# A nanobody interface with glycine cleavage system H protein 1

The target was glycine cleavage system H protein 1 from Clostridia: MKVLEDLYYSKDHVWVKVEGDKAYIGITDYAQDSLGDAEYIELPEVGTEFTAGDVLGVIESAKAASDVYIPVDGEVIEVNNAVAEDPSLVNSDPYGSWLVAVRLKDKAQVEKLMKAEEYKKFLET

The starting nanobody, numbered sequentially along its chain like the target, was: QVQLVESGGGLVQAGGSLRLSCAASRRTDSFNTMAWFRQAPGKEREFVAKIYIKSDYTTYGDSVKGRFTISRDKGKNTVYLQMDSLKPEDTAVYYCAAALRPGSHRRPEDYDYWGQGTQVTVSS

Predicted complex (target, then binder):
Amino acid sequence: MKVLEDLYYSKDHVWVKVEGDKAYIGITDYAQDSLGDAEYIELPEVGTEFTAGDVLGVIESAKAASDVYIPVDGEVIEVNNAVAEDPSLVNSDPYGSWLVAVRLKDKAQVEKLMKAEEYKKFLET
Amino acid sequence: QVQLVESGGGLVQAGGSLRLSCAASRRTDSFNTMAWFRQAPGKEREFVAKIYIKSDYTTYGDSVKGRFTISRDKGKNTVYLQMDSLKPEDTAVYYCAAALRPGSHRRPEDYDYWGQGTQVTVSS
């Protein structure tokens, strides 16, 4: 399973890419492989406020349904409509297929997430 | 304050069909998801079908896939469950449910509002 070095990872297989006060959020290569071929993605509206642990969206496949748990507090400032219109992008390019971007409320929350090496070890357990 | 009222239940012979309706006290467009669950005597509530209101995407429990169809009238406050090829094991009280927030919503705990239920009895 592919794991990128410049991201943060949650135990729910969500990646976070930090750019200043903004963070992009998507599912990992491990998550898309476990889910199977995505058929439907439900994403929130811009302006939605989340607390870490909330469900930010859902990905449905013929095989399974997966809740996407947001690992940080934040307000949605961008939604990736291209991915919503073509869910298979999360399978073919999970790390290019961000789902939402949020304005972070507390950058320290990101520092508590796993970096690539920790996530690789987490996947082995 | 949301009220959900199911109707259309009754007695039907195996192989027959029924159509259930769920009238909501407000337009269905205000919900994220609406669903049907069922509960047979002595059993837990079982997921039957759901519809994502924004997209009309539907999904079904394995035991009813291919036989049941969930639908709604856009712009109205009514959700339907068309039940075809009914079997005695489909006998249950059928409940309409609605959720305001996003989620896969496969468990009863995921739903904010519930109807009172309508009895469906399938005789052999």
């Amino acid at each position: 399973m592919k794991v990128l070095e410049d991201l943060y990872y949650s135990k729910d297989h969500v990646w976070v890419k930090v750019e200043g006060d903004k963070a992009y959020i998507g599912i990992t290569d491990y998550a898309q492989d476990s889910l199977g071929d995505a058929e439907y993605i439900e994403l929130p509206e811009v302006g939605t406020e989340f607390t870490a642990g909330d469900v930010l969206g859902v990905i449905e496949s013929a095989k399974a349904a997966s809740d996407v748990y947001i690992p940080v507090d934040g307000e949605v400032i961008e939604v990736n409509n291209a991915v919503a219109e073509d869910p298979s992008l999360v399978n073919s390019d999970p790390y290019g297929s961000w789902l939402v971007a949020v304005r972070l409320k507390d950058k320290a929350q990101v520092e508590k997430l796993m970096k690539a090496e920790e996530y690789k070890k987490f996947l082995e357990t | 304050q949301v009220q959900l009222v199911e109707s259309g239940g009754g007695l039907v012979q195996a192989g027959g069909s029924l159509r259930l309706s769920c009238a909501a006290s407000r337009r269905t467009d205000s919900f994220n998801t609406m669903a049907w669950f069922r509960q047979a005597p002595g059993k837990e509530r079982e997921f039957v079908a759901k519809i994502y209101i924004k997209s009309d995407y539907t999904t079904y429990g394995d035991s009813v896939k291919g036989r049941f169809t969930i639908s709604r009238d856009k712009g109205k406050n009514t959700v339907y469950l068309q039940m075809d090829s009914l079997k005695p094991e489909d006998t249950a009280v059928y409940y309409c449910a609605a959720a305001l927030r996003p989620g896969s919503h496969r468990r009863p705990e995921d739903y904010d509002y519930w109807g009172q239920g309508t009895q469906v009895t399938v005789s052999s």

All structures and binding effects here were computed rather than measured, and they may be mistaken.

## The CDR2 and CDR3 loops

Our model estimated that I53M, P102L and R106P together greatly diminished binding. In the parent, the starting nanobody, Ile53 had no lasting target contact, Pro102 grazed the target's Val55, and Arg106 formed a salt bridge with the target's Glu60. Proline cannot supply that charge and restricts the backbone, which may have mattered. The mutant could not be placed reliably on the target, so its new contacts were unknown.

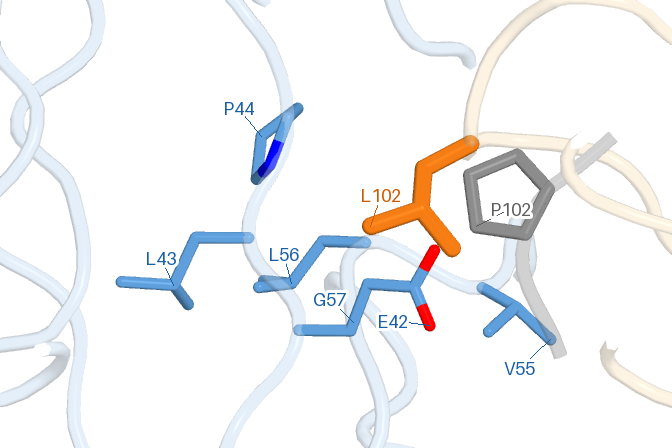
P102L beside target Glu42, Leu43, Pro44 and Val55, with the old side chain in gray, the new one in orange and target residues in blue. These views use one predicted model apiece and draw its polar contacts as dashes; only those that persist from model to model count as bonds in the text.

The T59V, R106K mutant's predicted grip was far looser than the parent's. The binder's Thr59 had brushed the target's Glu60, the same residue that paired with Arg106. Valine removes a hydroxyl, while lysine keeps the positive charge on a smaller group. Both are mild substitutions, and with no dependable pose the contacts did not explain so large a drop.

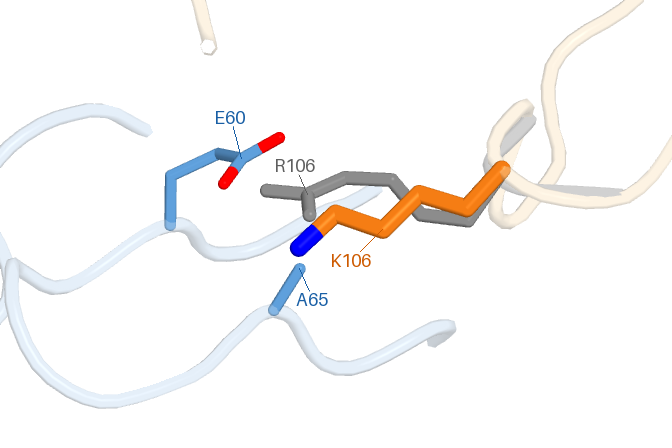
R106K near target Glu60 and Ala65, with the mutant laid onto the parent's pose.

Where S55L and Y57W were made, computed affinity fell steeply. The binder's Ser55 and Tyr57 had both rested against the target's Tyr40, with serine hydrogen-bonding to that residue and tyrosine to the target's Glu39. Both substitutions trade a hydroxyl for bulk, which may have spoiled this polar patch, though no clear binding mode emerged.

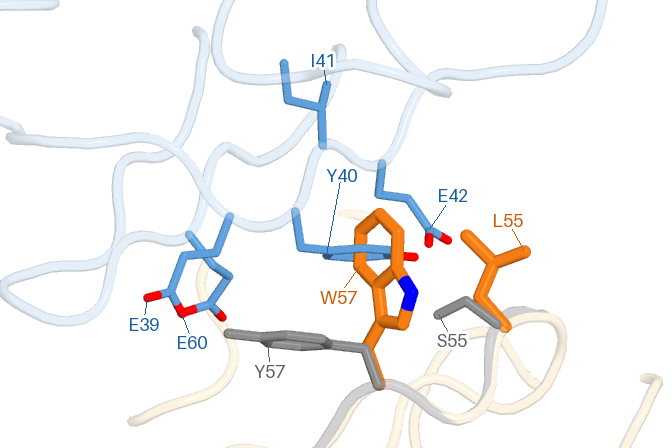
Y57W and S55L near target Glu39, Tyr40 and Glu60, overlaid on the parent's pose.

The model estimated that G103Y with S104R sharply weakened binding, and it found no convincing pose. In CDR3, Gly103 had skimmed the target's Val55, Val58 and Asp67, while Ser104 hydrogen-bonded to Asp67 through both backbone and side chain. Arginine might seem a natural partner for aspartate, but a loop lying this close may have lacked room for large residues.

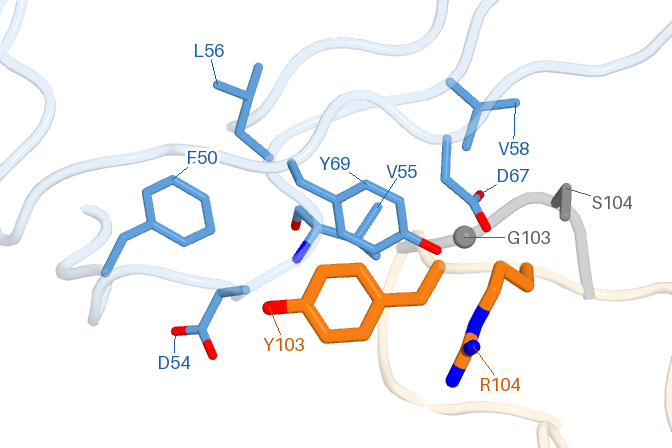
S104R and G103Y near target Val55, Val58 and Asp67, overlaid on the parent's pose.

The Y52R, Y57L, S104R mutant was predicted to hold the target much more loosely. The binder's Tyr52 had lain against the target's Tyr40, Glu42 and Glu60, hydrogen-bonding to the last. This mutant lost both CDR2 tyrosine rings along with Ser104, and its placement was uncertain. Extra positive charge, although complementary to this acidic surface, apparently could not replace their shape and hydrogen bonds.

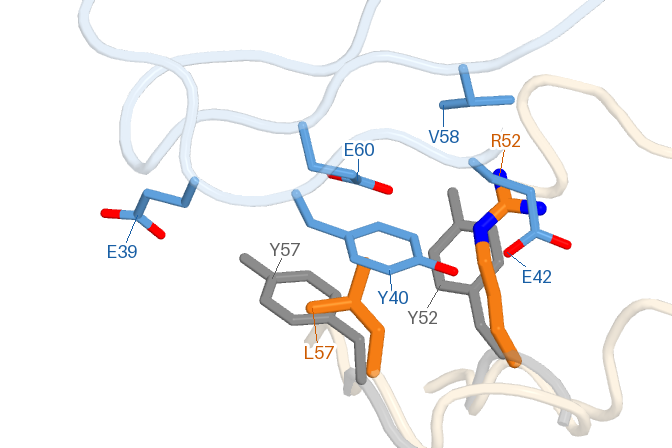
Y52R and Y57L near target Glu39, Tyr40 and Glu60, overlaid on the parent's pose.

## CDR3 and the flanks of CDR2

Where P102M and R107L were made, predicted affinity climbed. Pro102 had only grazed the target's Val55, whereas Met102 settled against the target's Glu42, Leu43, Pro44, Val55, Leu56 and Gly57. A long, flexible, nonpolar side chain suits such a largely hydrophobic patch. Position 107 had no lasting contact before or after, and the binder's Arg106 lost its salt bridge to the target's Glu60. Methionine was the likelier source of the gain, although it was not tested alone. This mutant became the parent.

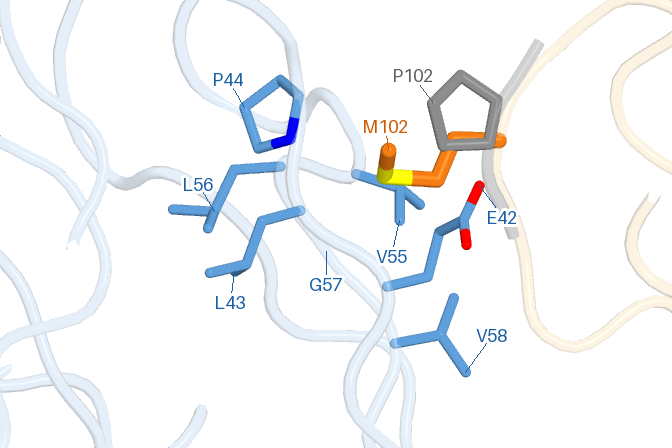
P102M beside target Glu42, Leu43, Pro44, Val55, Leu56 and Gly57.

The model estimated that K50N, G103M and S104Y cut binding severely, leaving no trustworthy pose. The binder's Lys50 had formed a salt bridge with the target's Glu60, which neutral asparagine cannot do. The other substitutions put bulky residues where CDR3 approached the target's Asp67, so lost charge, crowding or both could have been responsible. The parent kept Met102 and Leu107.

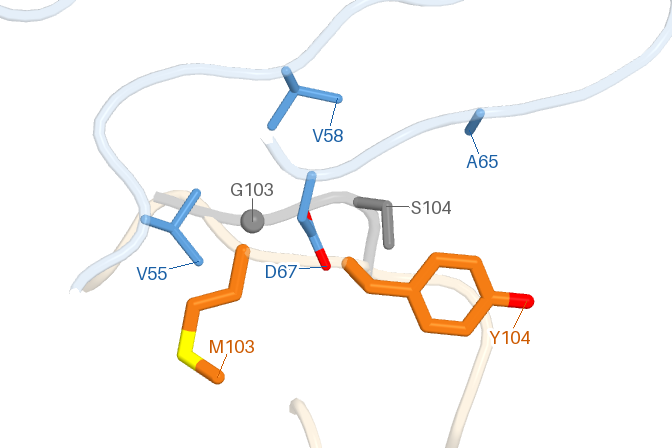
S104Y and G103M near target Val55, Val58 and Asp67, overlaid on the parent's pose.

The S55V, T59N, G103M mutant's modelled grip was much weaker than the parent's. Valine lacks the hydroxyl with which the binder's Ser55 had bonded to the target's Tyr40. The binder's Thr59 and Gly103 had touched the target only lightly, but replacing glycine can also restrict how a loop bends. Without a reliable structure, these explanations could not be separated.

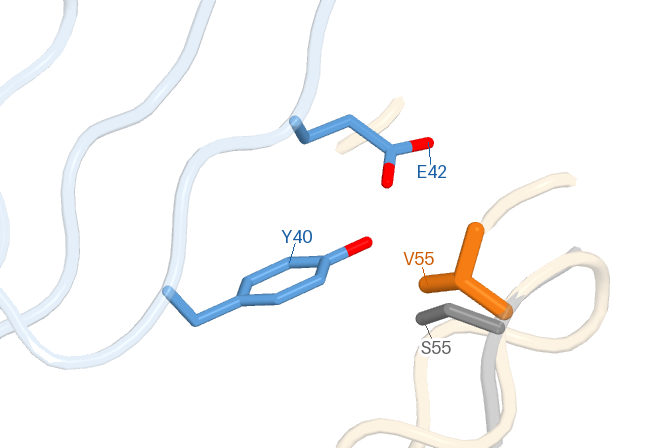
S55V near target Tyr40 and Glu42, overlaid on the parent's pose.

## The aromatic residues of CDR2 and their neighbors

With Y52V, S55D and Y57I in place, expected affinity dropped sharply, and the binding mode was unresolved. Short, branched side chains cannot reproduce the binder tyrosines' broad contact with the target's Tyr40, or their hydrogen bonds to its Glu60 and Glu39. Asp55 also brought negative charge toward an already acidic surface, a plausible further penalty.

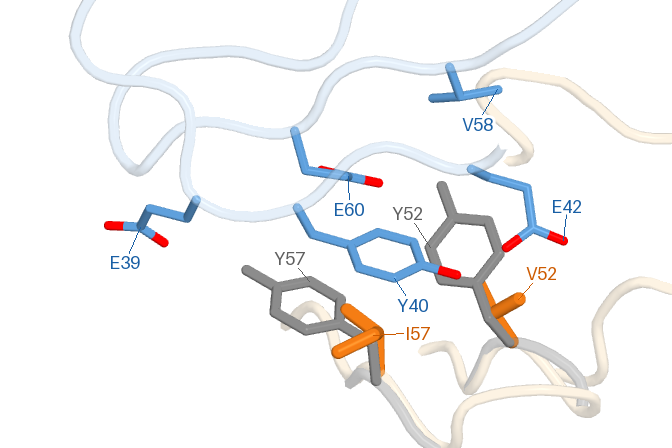
Y57I and Y52V near target Glu39, Tyr40 and Glu60, overlaid on the parent's pose.

Our model estimated that Y52W with R101K greatly reduced binding. Here a pose was available. The binder's Trp52 still met the target's Tyr40 and Glu42 and now reached its Val58, but lost the contact and hydrogen bond with Glu60. Lys101 gave up arginine's faint touch on the target's Asp54.

The effects extended further: the binder's Asn32 lost its hydrogen bond to the target's Glu42, and Tyr57 lost both its bond to the target's Glu39 and its contact with Glu60. The larger ring may have displaced neighboring side chains, showing how a substitution can cost more than its own contacts.

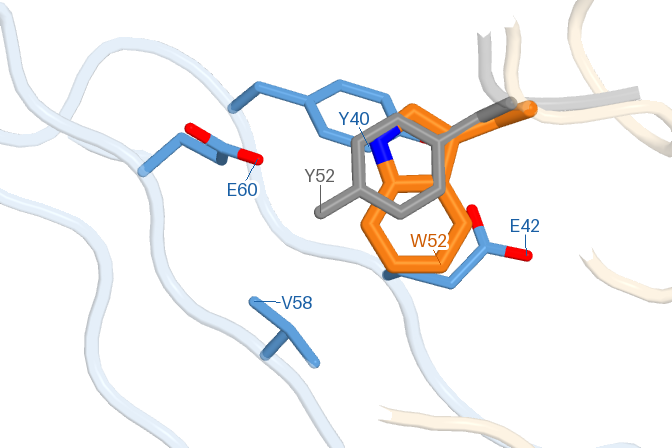
Y52W among target Tyr40, Glu42, Val58 and Glu60.

The I53G, M102L, H105S mutant had a far looser predicted hold and no dependable pose. The binder's Ile53 and His105 had made no lasting target contacts, whereas Met102 covered the patch around the target's Pro44 and Val55. Shorter, branched leucine may have fitted that patch poorly. Both mutants carrying Leu102 also changed position 53, however, so altered CDR2 shape remained another explanation.

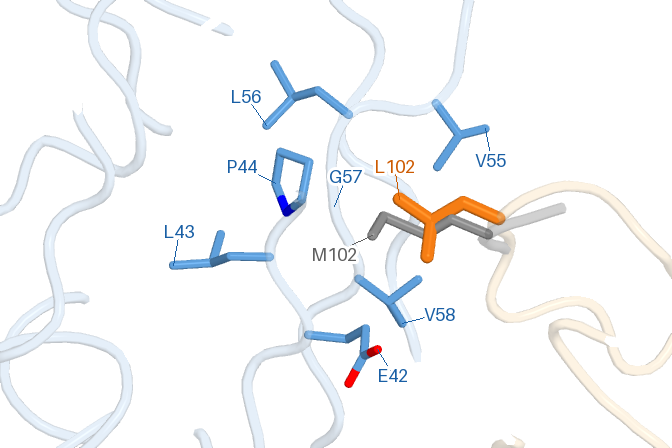
M102L beside target Leu43, Pro44, Val55 and Gly57.

Where Y52R, Y57L and R101Y were combined, computed affinity plunged. The binder's Arg101 had only brushed the target's Asp54, so the missing tyrosines were the stronger suspects, though the mutant could not be positioned with confidence. Ser104 was intact this time, suggesting that the earlier loss with Y52R and Y57L need not have depended on S104R.

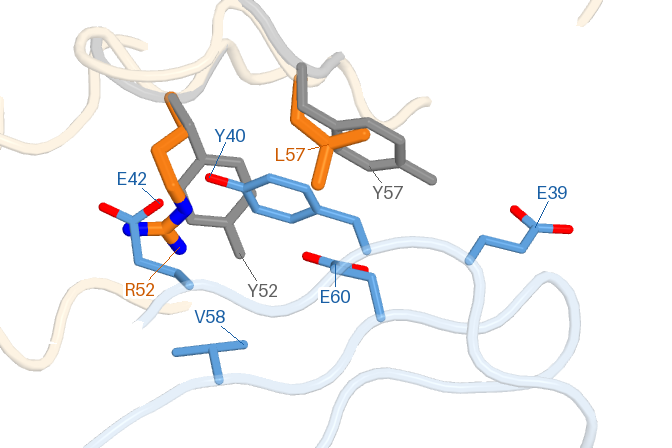
Y52R and Y57L near target Glu39, Tyr40, Glu42 and Glu60, overlaid on the parent's pose.

The model estimated that N32V, Y52R and S104Y strongly diminished binding. The original residues, one in each CDR, had hydrogen-bonded to the target's Glu42, Glu60 and Asp67, respectively. Valine's side chain cannot form such bonds, and the other replacements would put their polar groups in different places. No credible pose resulted, perhaps because separate anchors were disturbed at once.

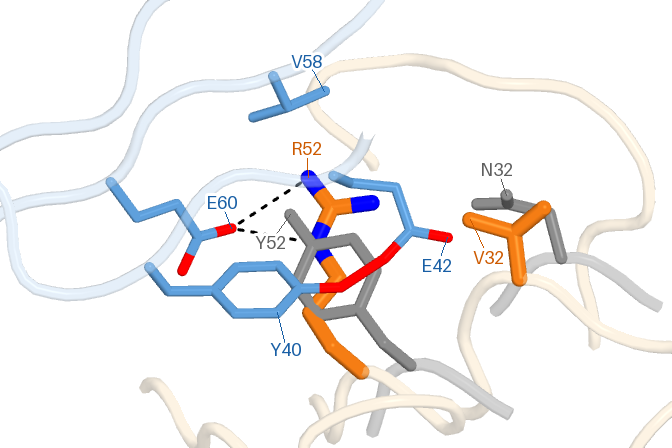
Y52R and N32V near target Tyr40, Glu42 and Glu60.

## Around the target's Glu60, Ala65 and Asp67

The I53L, T59V, R106K mutant's predicted grip was tighter than the parent's. The binder's Val59 rested against the target's Glu60, which threonine had merely brushed. Arg106 had no lasting contact in this parent, but Lys106 lay against the target's Ala65 and hydrogen-bonded to its backbone. Leu53, like isoleucine, stayed out of steady contact, while neighboring Lys54 gained a hydrogen bond to the backbone of the target's Leu43.

T59V and R106K had fared very badly in the starting nanobody. They were now accompanied by Leu53, Met102 and Leu107, so their effect apparently depended on context. One possibility is that lysine cost little once Arg106's salt bridge was already gone. No single substitution could be credited, and all three passed into the new parent.

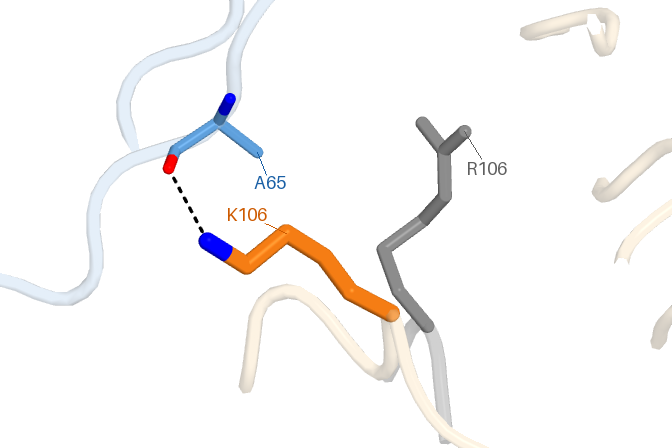
R106K beside target Ala65.

Where Y52I, G103K and S104Q were made, modelled affinity fell a long way, and no pose was convincing. Isoleucine could not supply the hydrogen bond from the binder's Tyr52 to the target's Glu60. Lysine and glutamine could in principle bond to the target's Asp67, but may have been too long for the space that Gly103 and Ser104 occupied.

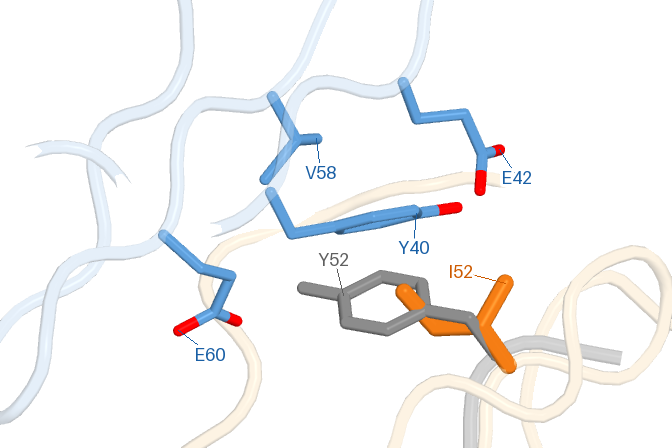
Y52I near target Tyr40 and Glu60, overlaid on the parent's pose.

Our model estimated that Y52F with Y57W greatly weakened binding. The binder's Phe52 kept tyrosine's contacts with the target's Tyr40 and Glu60 but, lacking the hydroxyl, lost the hydrogen bond to Glu60. Trp57 lay against the target's Glu39 and Tyr40, yet no longer bonded to Glu39 or reached Glu60. Both positions remained aromatic, which suggested that rings alone were insufficient, although the cost could not be divided between them.

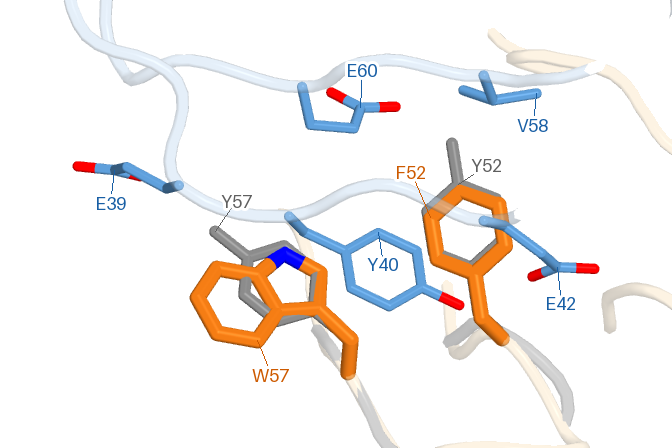
Y52F and Y57W among target Glu39, Tyr40 and Glu60.

The K50H, Y52M, V59M mutant was expected to grip far more loosely, and its placement was unreliable. All three original binder residues had met the target's Glu60: Lys50 by a salt bridge, Tyr52 by a hydrogen bond and Val59 by close contact. Histidine is shorter than lysine and usually neutral, and methionine is nonpolar, so the carboxylate was probably left poorly partnered.

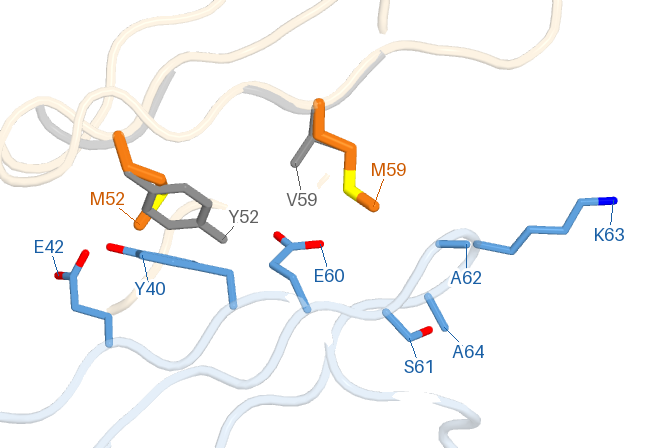
Y52M and V59M near target Tyr40 and Glu60, overlaid on the parent's pose.

With G103S and S104R, predicted affinity slid steeply, again without a clear pose. Even serine adds bulk and limits backbone freedom where the binder's Gly103 had skimmed the target. Arginine may also have disrupted Ser104's close hydrogen bonding to the target's Asp67. The parent was retained.

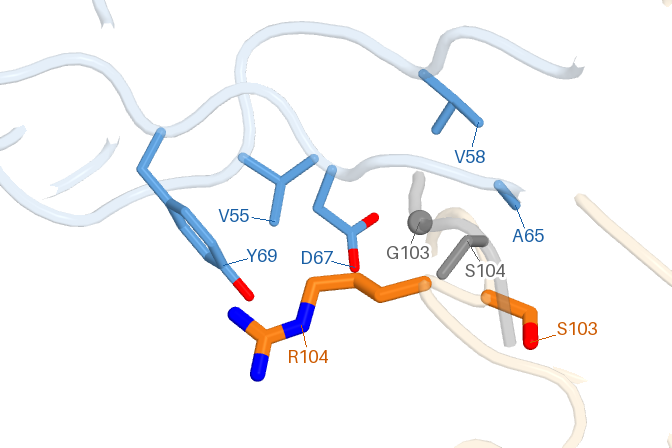
S104R and G103S near target Val55, Val58 and Asp67, overlaid on the parent's pose.

## The interface as a whole

The best design carried I53L, T59V, P102M, R106K and R107L. It was predicted to bind far better than the starting nanobody, with moderate confidence in the interface.

Its sequence was: QVQLVESGGGLVQAGGSLRLSCAASRRTDSFNTMAWFRQAPGKEREFVAKIYLKSDYTVYGDSVKGRFTISRDKGKNTVYLQMDSLKPEDTAVYYCAAALRMGSHKLPEDYDYWGQGTQVTVSS

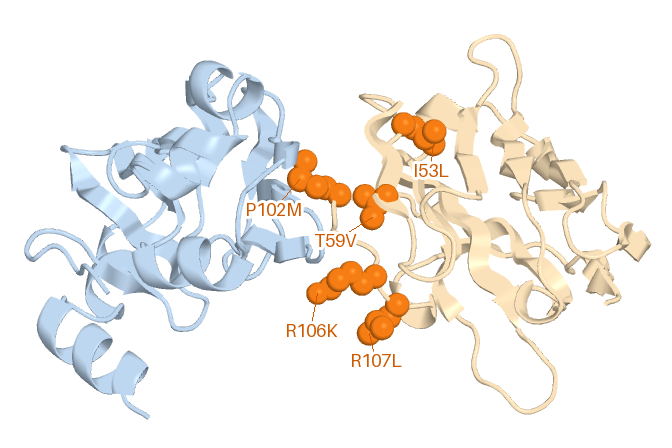
The whole final complex, with the target in pale blue, the binder in pale orange and side chains differing from the start as orange spheres.

The predictions favored precisely placed polar groups against this acidic surface. In CDR2, that meant tyrosines at 52 and 57, lying against the target's Tyr40 and hydrogen-bonding to its Glu60 and Glu39, with a small serine at 55 also bonding to Tyr40. The binder's Lys50 and Lys54 paired with the target's Glu60 and Glu45, and its Asn32 bonded to Glu42. In CDR3, Gly103 and Ser104 allowed a close approach to the target's Asp67.

Around that core, the predictions favored flexible, nonpolar methionine at binder position 102 for the target's Leu43, Pro44 and Val55 patch. In that background they also favored compact valine at 59 against the target's Glu60 and lysine at 106 reaching its Ala65 backbone. Leu53 and Leu107 had no steady contacts, and their roles remained unclear.

Because every mutant combined substitutions, these preferences were inferences. The predictions argued against replacing either CDR2 tyrosine, even with another aromatic residue, against enlarging binder positions 103 and 104, and against trading a well-placed hydrogen bond for bulk or extra positive charge.